Side-chain substitutions in a nanobody against a Bradyrhizobium DUF6894 protein

The site on this DUF6894 family protein from Bradyrhizobium poses a mixed chemical problem. Nonpolar side chains from a helix and neighbouring strands lie beside several glutamates and exposed backbone, so a binder has to cover a greasy surface without stranding the polar groups around it. Everything said here about binding, structures and outcomes alike, comes from computed predictions and has not been measured.

Target sequence: MLLCTYSISDLTEFESDLAPIILDRDEAQEFASVLAQEILAEMPELICKGMCIVVYDEDGNAIAHAPLGAWQ

Starting nanobody sequence: QVQLVESGGGSVQPGESLRLSCQASGRNVFIAMMAWYRQAPGKQRELVARIWKGGTINYGDSAWGRFTISRDNTRNTVYLQMTSLNVEDTAVYYCNGLAVSRDPPPTLGVYWGRGTQVTVSS

Here is the predicted structure of the unmutated complex.
């Protein structure tokens, strides 16, 4: 189990505040993917904005990401 | 701006059941995920269960088929049905919620309830 953080980001100029979550490393990609799907279902206008969910480990390394979009 | 209010905790004997409830409220957000965590004295807070608005559920190791999470999306309320309780289940149970702002740009908010005590003793 890792104390991770996650955000929504366009990977260039915008990144939201980081939020904490405890995940196994193996769960990080599923977490990112499900969150992205939930946001798009509720806010479909985000599909082409270049946004991703990013999950970071305790050292700040990105360990998962999922796009808010169809080109995944 | 998001409030989480837990209820349903209390003292029970081993083998009994409890149902916890948590209602989320907030303006101009959607609650993407709601979860229950617990923390026993001297231990780290651990995931019990999480449920997403779309229905995906994840259980932590502590649930072991004894706990069931459910959610009423209309009321933004999450429930934890706990059965076959034992003394190791004694902890403060915390409601957790992930809110997403509907205002651009989208932002993430993580919120915690005050916790509700569950005590299992003979």
């Amino acid at each position: 189990m890792l104390l991770c953080t996650y955000s929504i980001s366009d990977l260039t100029e915008f990144e939201s505040d980081l939020a904490p979550i405890i995940l196994d490393r193996d769960e990080a990609q599923e977490f990112a993917s499900v969150l992205a799907q939930e946001i798009l279902a509720e806010m479909p206008e985000l599909i082409c904005k270049g946004m991703c969910i990013v999950v970071y480990d305790e050292d700040g390394n990105a360990i998962a990401h999922a796009p808010l979009g169809a080109w995944q | 701006q998001v409030q989480l209010v837990e209820s349903g905790g209390g003292s029970v004997q081993p083998g009994e059941s409890l149902r916890l409830s948590c209602q989320a409220s907030g303006r101009n957000v959607f609650i993407a995920m709601m979860a229950w965590y617990r923390q026993a004295p001297g231990k780290q807070r651990e995931l019990v269960a999480r449920i997403w608005k779309g229905g995906t559920i994840n259980y932590g190791d502590s649930a072991w088929g004894r706990f069931t999470i459910s959610r009423d999306n209309t009321r933004n309320t999450v429930y934890l049905q706990m059965t076959s309780l034992n003394v190791e289940d004694t902890a403060v149970y915390y409601c957790n919620g992930l809110a997403v702002s509907r205002d651009p740009p989208p932002t993430l908010g993580v919120y915690w309830g005050r916790g509700t005590q569950v005590t299992v003793s003979s």

Numbering is sequential along each chain and follows no antibody scheme. At the start, the binder's Phe30 (CDR1) and Trp52 (CDR2) cover the target helix between Phe31 and Met43, while the binder's Lys53 and Arg102 form salt bridges with target Glu42. CDR3 extends from that helix to target Tyr6, Ser7 and Ile8. Each candidate is compared with its parent, the best design up to that point, and all substitutions are in the binder.

S101Y, in CDR3, leaves predicted affinity essentially unchanged. Serine and tyrosine both only graze target Met43, so the ring appears to find little to do, although the binder's Arg102 gains contact with that methionine. The starting design remains the parent.

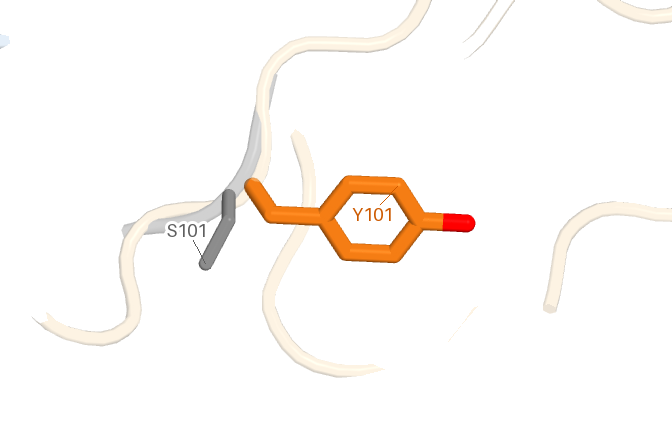
S101Y, with the old side chain in gray and the new in orange; target residues, blue in these close-ups, are too distant to be drawn here. Only one of the repeated predictions is pictured each time, with dashes for its possible hydrogen bonds; the description keeps to bonds found in a majority of the models.

G54P with P106Y gives weaker predicted binding, and the parent stays. In CDR2, Gly54 makes a backbone hydrogen bond to target Glu38, whereas proline, having no amide hydrogen, only rests against it. In CDR3, Tyr106 keeps the proline's contact with target Leu46 but loses Ile8. Either loss could be responsible.

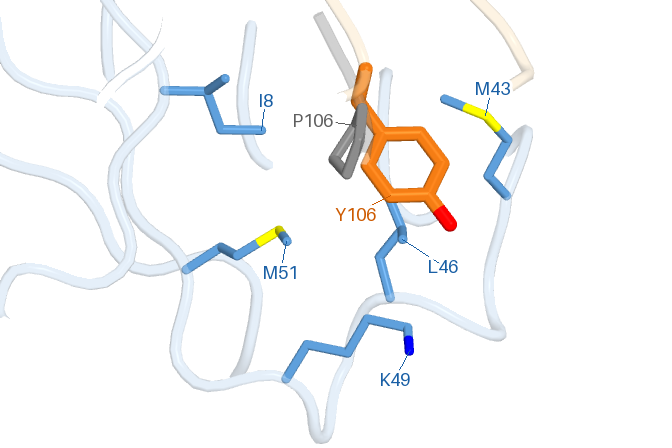
P106Y with target Ile8, Met43, Leu46, Lys49 and Met51.

G109D with V110L, both in CDR3, comes out ahead in the prediction and becomes the parent. Leu110 keeps the valine's contact with target Tyr6 and exchanges Ala19 for the larger Ile21, which may improve nonpolar packing. Asp109 brushes Tyr6, where glycine had no steady contact. Their separate contributions are unknown.

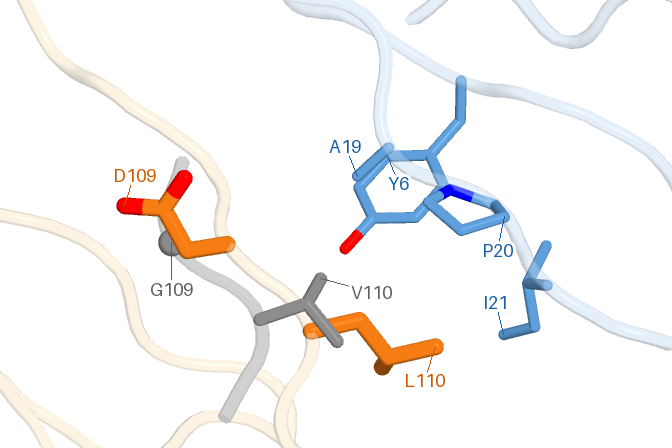
V110L and G109D with target Tyr6, Ala19, Pro20 and Ile21.

V100I, in CDR3, decreases predicted affinity and is dropped. Both side chains lie against target Ile39, so the contacts do not explain the result, though the space may be too tight for an added carbon.

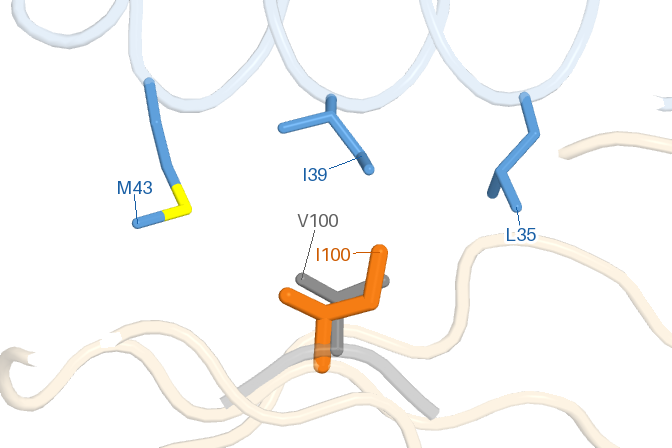
V100I with target Leu35, Ile39 and Met43.

T56Y with L98Y ranks far lower and is discarded. No reliable bound arrangement is predicted, so the new contacts are unknown. In the parent, Thr56 of CDR2 skims target Val34, while Leu98 of CDR3 sits among target Tyr6, Phe31 and Leu35. A rigid ring with a hydroxyl could fit poorly in that cluster, but Tyr56 may also contribute.

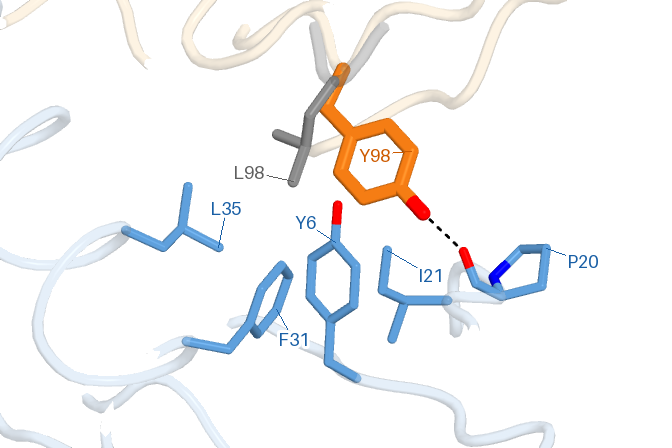
L98Y with target Tyr6, Pro20, Ile21, Phe31 and Leu35.

R102Y with L108V, both in CDR3, increases predicted affinity and is carried forward. Tyr102 trades the arginine's salt bridge to target Glu42 for a hydrogen bond and lies against both Glu42 and Met43, suiting a spot that is part polar and part nonpolar. Val108 keeps the leucine's contacts with target Tyr6, Ser7 and Ile8 and adds a backbone hydrogen bond to Tyr6, perhaps because a smaller side chain lets the loop settle closer. The binder's Pro106 also gains target Phe14 and Met51.

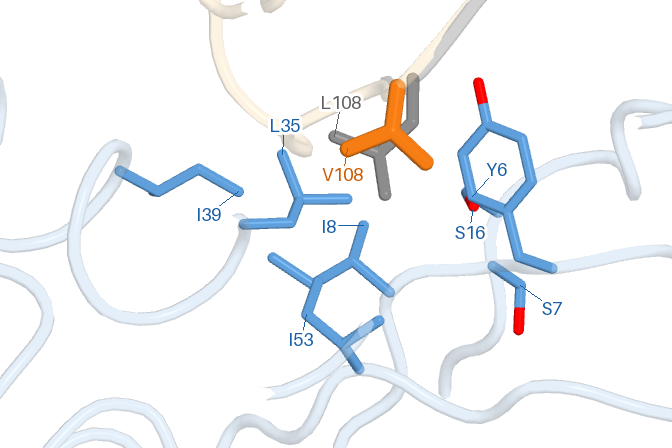
L108V with target Tyr6, Ser7, Ile8, Ser16, Leu35, Ile39 and Ile53.

F30Y with T56Q is expected to be a much weaker binder and is not kept. The parent's Phe30 covers target Glu38, Ile39, Glu42 and Met43, while its Thr56 only skirts target Glu30 and Val34. The added hydroxyl may crowd the helix, but the candidate has no dependable modelled complex in which to check this.

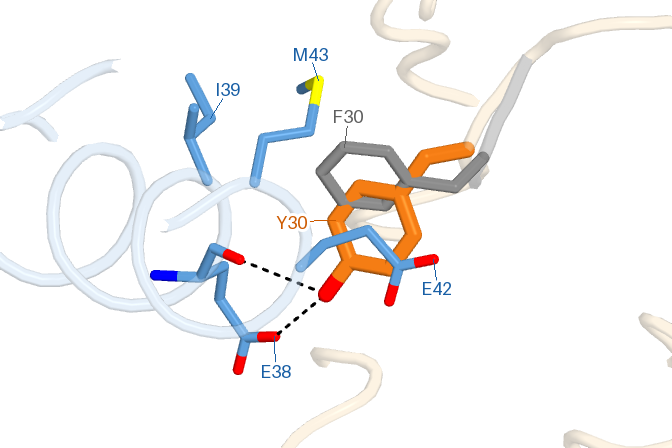
F30Y with target Glu38, Ile39, Glu42 and Met43.

F30V with G55A falls far behind in the prediction, leaving the parent in place. Its placement on the target is also uncertain. Valine probably cannot span the surface that the binder's Phe30 covers, and alanine could strain CDR2 at Gly55, which lightly touches target Glu38.

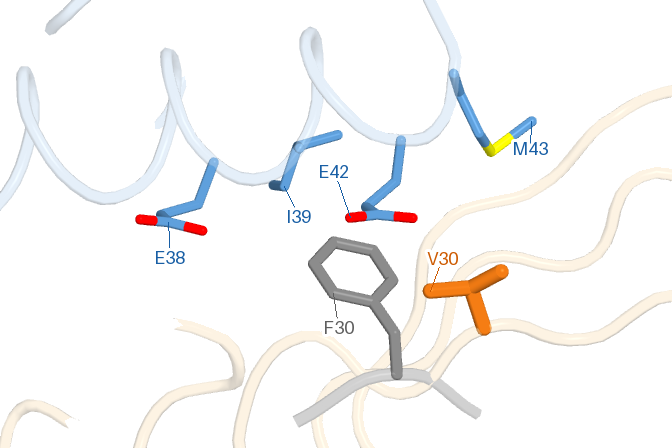
F30V with target Glu38, Ile39, Glu42 and Met43.

P104E, in CDR3, strengthens predicted binding and gives the new parent. Proline had no lasting contact, whereas glutamate forms a salt bridge with target Lys49. The charge pair is the likely source of the gain, which comes even though the binder's Pro106 loses target Ile8, Phe14 and Met51.

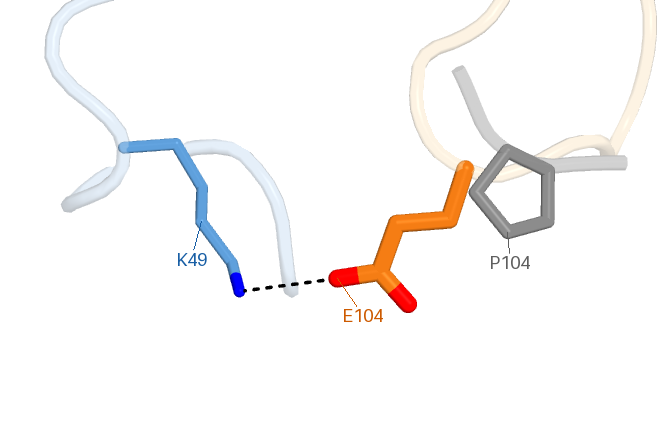
P104E with target Lys49.

V100L sharply decreases predicted affinity and is set aside. Leucine still meets target Ile39, but the binder's Phe30 loses that residue, and its Val108 loses both target Ser7 and the backbone hydrogen bond to Tyr6. Together with V100I, this suggests that extra bulk here displaces neighbouring parts of the binder.

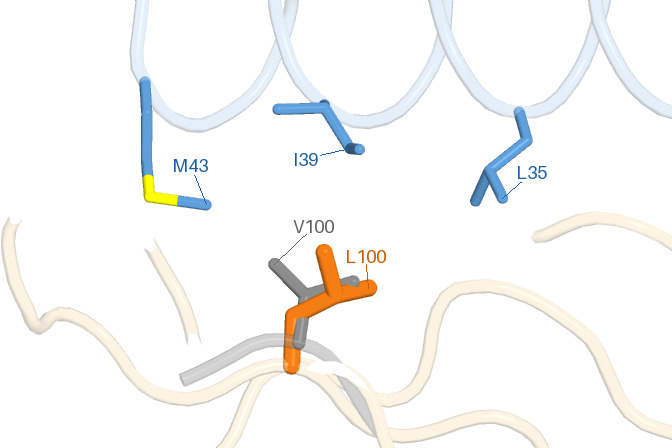
V100L with target Leu35, Ile39 and Met43.

L98V with E104Q ranks about level with the parent, which is retained. Val98 touches target Tyr6, Phe31 and Leu35 just as leucine does. Gln104 replaces the salt bridge to target Lys49 with a hydrogen bond to target Glu45, and the backbone hydrogen bond to Tyr6 passes from the binder's Val108 to its Asp109. The substitutions may each be neutral or may offset one another.

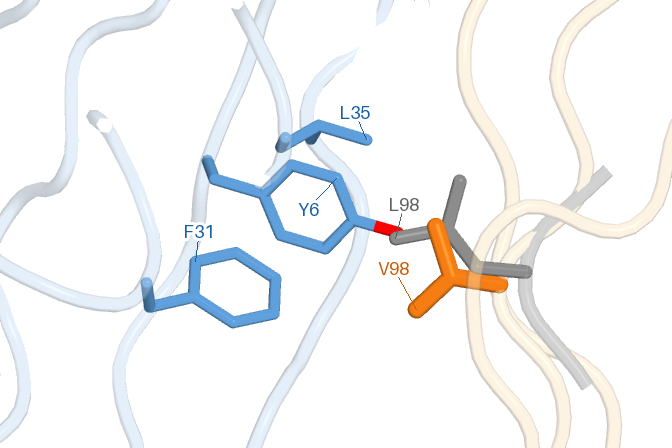
L98V with target Tyr6, Phe31 and Leu35.

With Y102R and L110E, predicted binding is much weaker, and neither is kept. Arg102 recovers the salt bridge to target Glu42 but gives up the ring's packing on Glu42 and Met43. Glu110 loses target Ile21 and hardly reaches Pro20. The binder's framework residues Tyr37 and Arg45 also part from target Ile22, and its Arg50 loses a salt bridge to target Glu27. A carboxylate beside this nonpolar strand may disturb that whole flank.

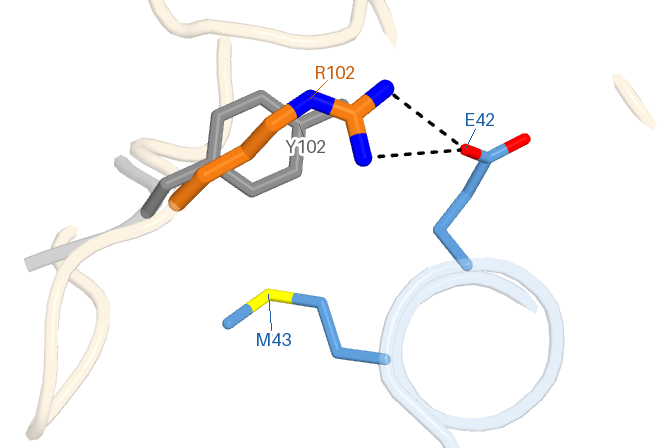
Y102R with target Glu42 and Met43.

V108L with D109G ranks lower, so the parent stands. Both restore starting residues. Leu108 still covers target Tyr6, Ser7 and Ile8 but lacks the backbone hydrogen bond to Tyr6, while position 109 grazes Tyr6 either way. This is consistent with valine seating the loop better, without excluding a role for the aspartate.

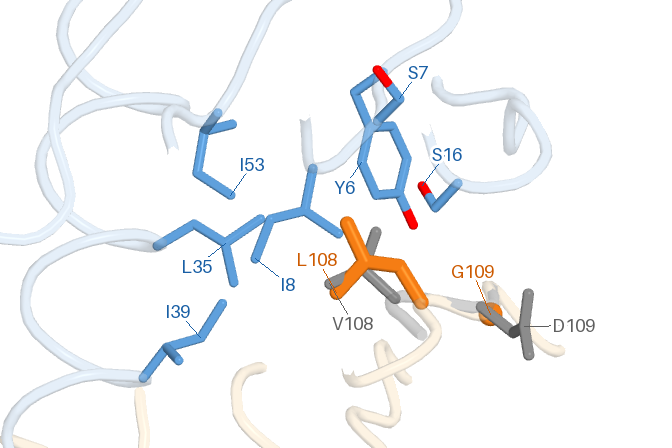
V108L and D109G with target Tyr6, Ser7, Ile8, Ser16, Leu35, Ile39 and Ile53.

L98Y with L110D comes out far behind in the prediction and is dropped. Tyr98 keeps target Tyr6 but leaves Phe31 and Leu35, instead touching Ile21 and hydrogen bonding to the backbone of Pro20. Asp110 moves from Ile21 to Pro20. The binder's contacts with target Ile22 and Glu27 disappear, as they did in the Glu110 candidate, which casts suspicion on an acid at position 110.

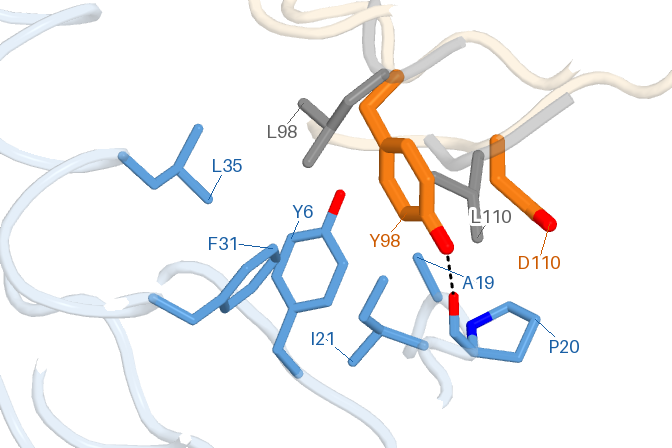
L98Y and L110D with target Tyr6, Ala19, Pro20, Ile21, Phe31 and Leu35.

F30L with V108W greatly decreases predicted affinity, and the parent is unchanged. Of the surface that Phe30 covered, Leu30 retains only target Glu42. Trp108 reaches further than valine, adding target Leu35, Ile39 and Ile53, but loses the backbone hydrogen bond to Tyr6. The binder's Leu98 loses target Phe31, and its Tyr102 no longer lies against Glu42. The indole's wider reach apparently does not make up for these losses.

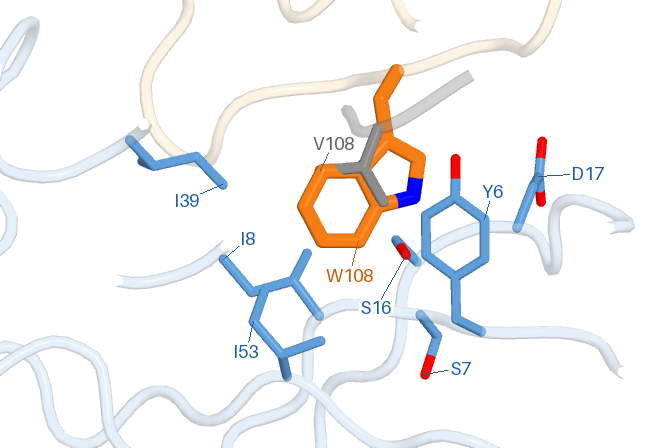
V108W with target Tyr6, Ser7, Ile8, Ser16, Asp17, Ile39 and Ile53.

G55N with L110S is expected to be a stronger binder and becomes the parent. Ser110 gives up the leucine's contact with target Ile21 but hydrogen bonds to Tyr6 and to the backbone of Pro20, against which it also rests. The binder's Asp109 takes over the backbone hydrogen bond to Tyr6 from Val108, and its Pro106 and Thr107 gain target Leu46 and Ser16, respectively. Asn55 loses the glycine's slight touch on target Glu38 and has no steady partner. The small, uncharged hydroxyl is thus the likelier cause, though it is not tested alone.

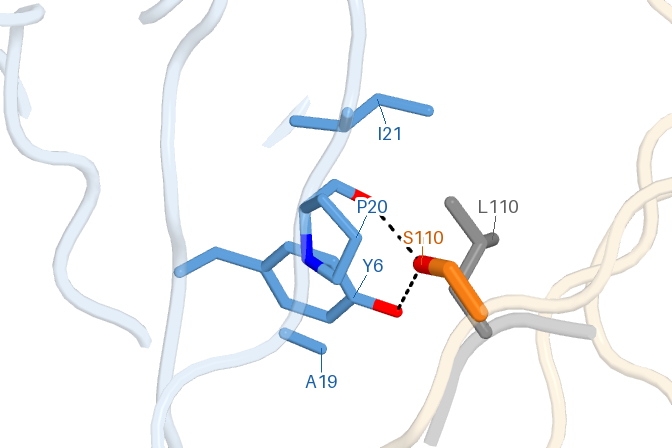
L110S with target Tyr6, Ala19, Pro20 and Ile21.

L98V, this time alone, increases predicted affinity and is kept. Valine contacts the same target residues as leucine, Tyr6, Phe31 and Leu35, so the contacts offer no explanation. Its earlier neutral showing could reflect a cost of E104Q or the different parent.

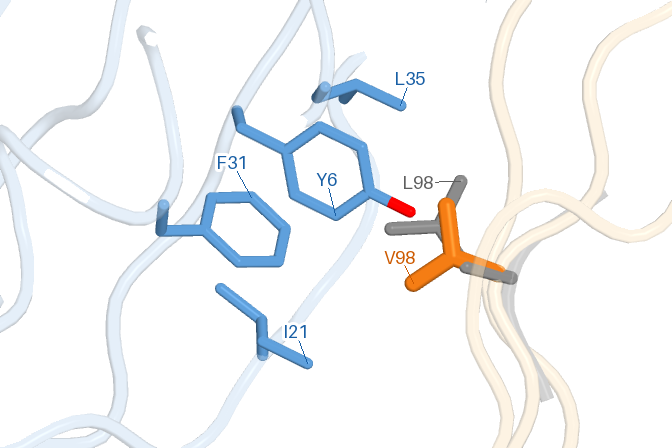
L98V with target Tyr6, Ile21, Phe31 and Leu35.

This candidate is the best overall. It ranks far higher than the start, has a confidently predicted interface, and differs by G55N, L98V, R102Y, P104E, L108V, G109D and V110S.

Final nanobody sequence: QVQLVESGGGSVQPGESLRLSCQASGRNVFIAMMAWYRQAPGKQRELVARIWKGNTINYGDSAWGRFTISRDNTRNTVYLQMTSLNVEDTAVYYCNGVAVSYDEPPTVDSYWGRGTQVTVSS

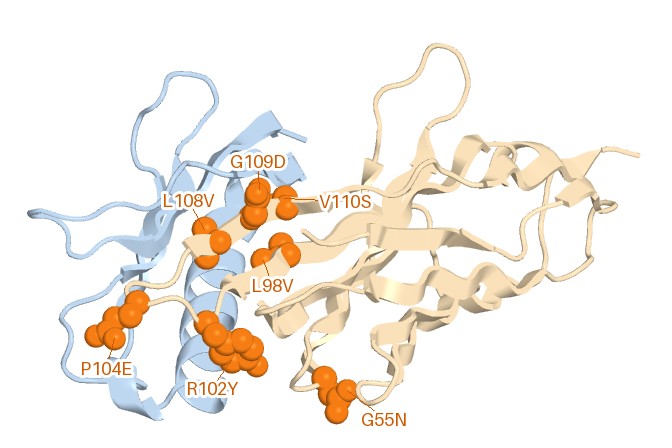
The final complex, with the target in pale blue, the binder in pale orange and the side chains that differ from the start as orange spheres.

Against the target helix, the predictions favor broad rings and compact aliphatic side chains. The binder's Phe30 and Trp52 supply the cover, Val98 meets target Tyr6, Phe31 and Leu35, and Val100 meets Ile39. Target Glu42 is served by the binder's Lys53 and Tyr102, and Glu38 by the backbone of Gly54. Glutamate at binder position 104 is favored, although its salt bridge to target Lys49 is not among the final model's contacts. Along the target strands, the favored arrangement is Val108 against Tyr6, Ser7 and Ile8, the Asp109 backbone bonded to Tyr6, and an uncharged residue at 110, with serine bonding to Tyr6 and Pro20. On the flank, the binder's Tyr37, Arg45 and Trp112 hold target Ile22, and its Arg50 pairs with Glu27.

The clearest thing to avoid is enlarging the binder's Val100, which lowers predicted affinity with no other change present. The predictions also disfavor replacing Phe30, tyrosine at 98, proline at 54, bulk at 108 and an acid at 110, although each of these is seen only alongside a second substitution.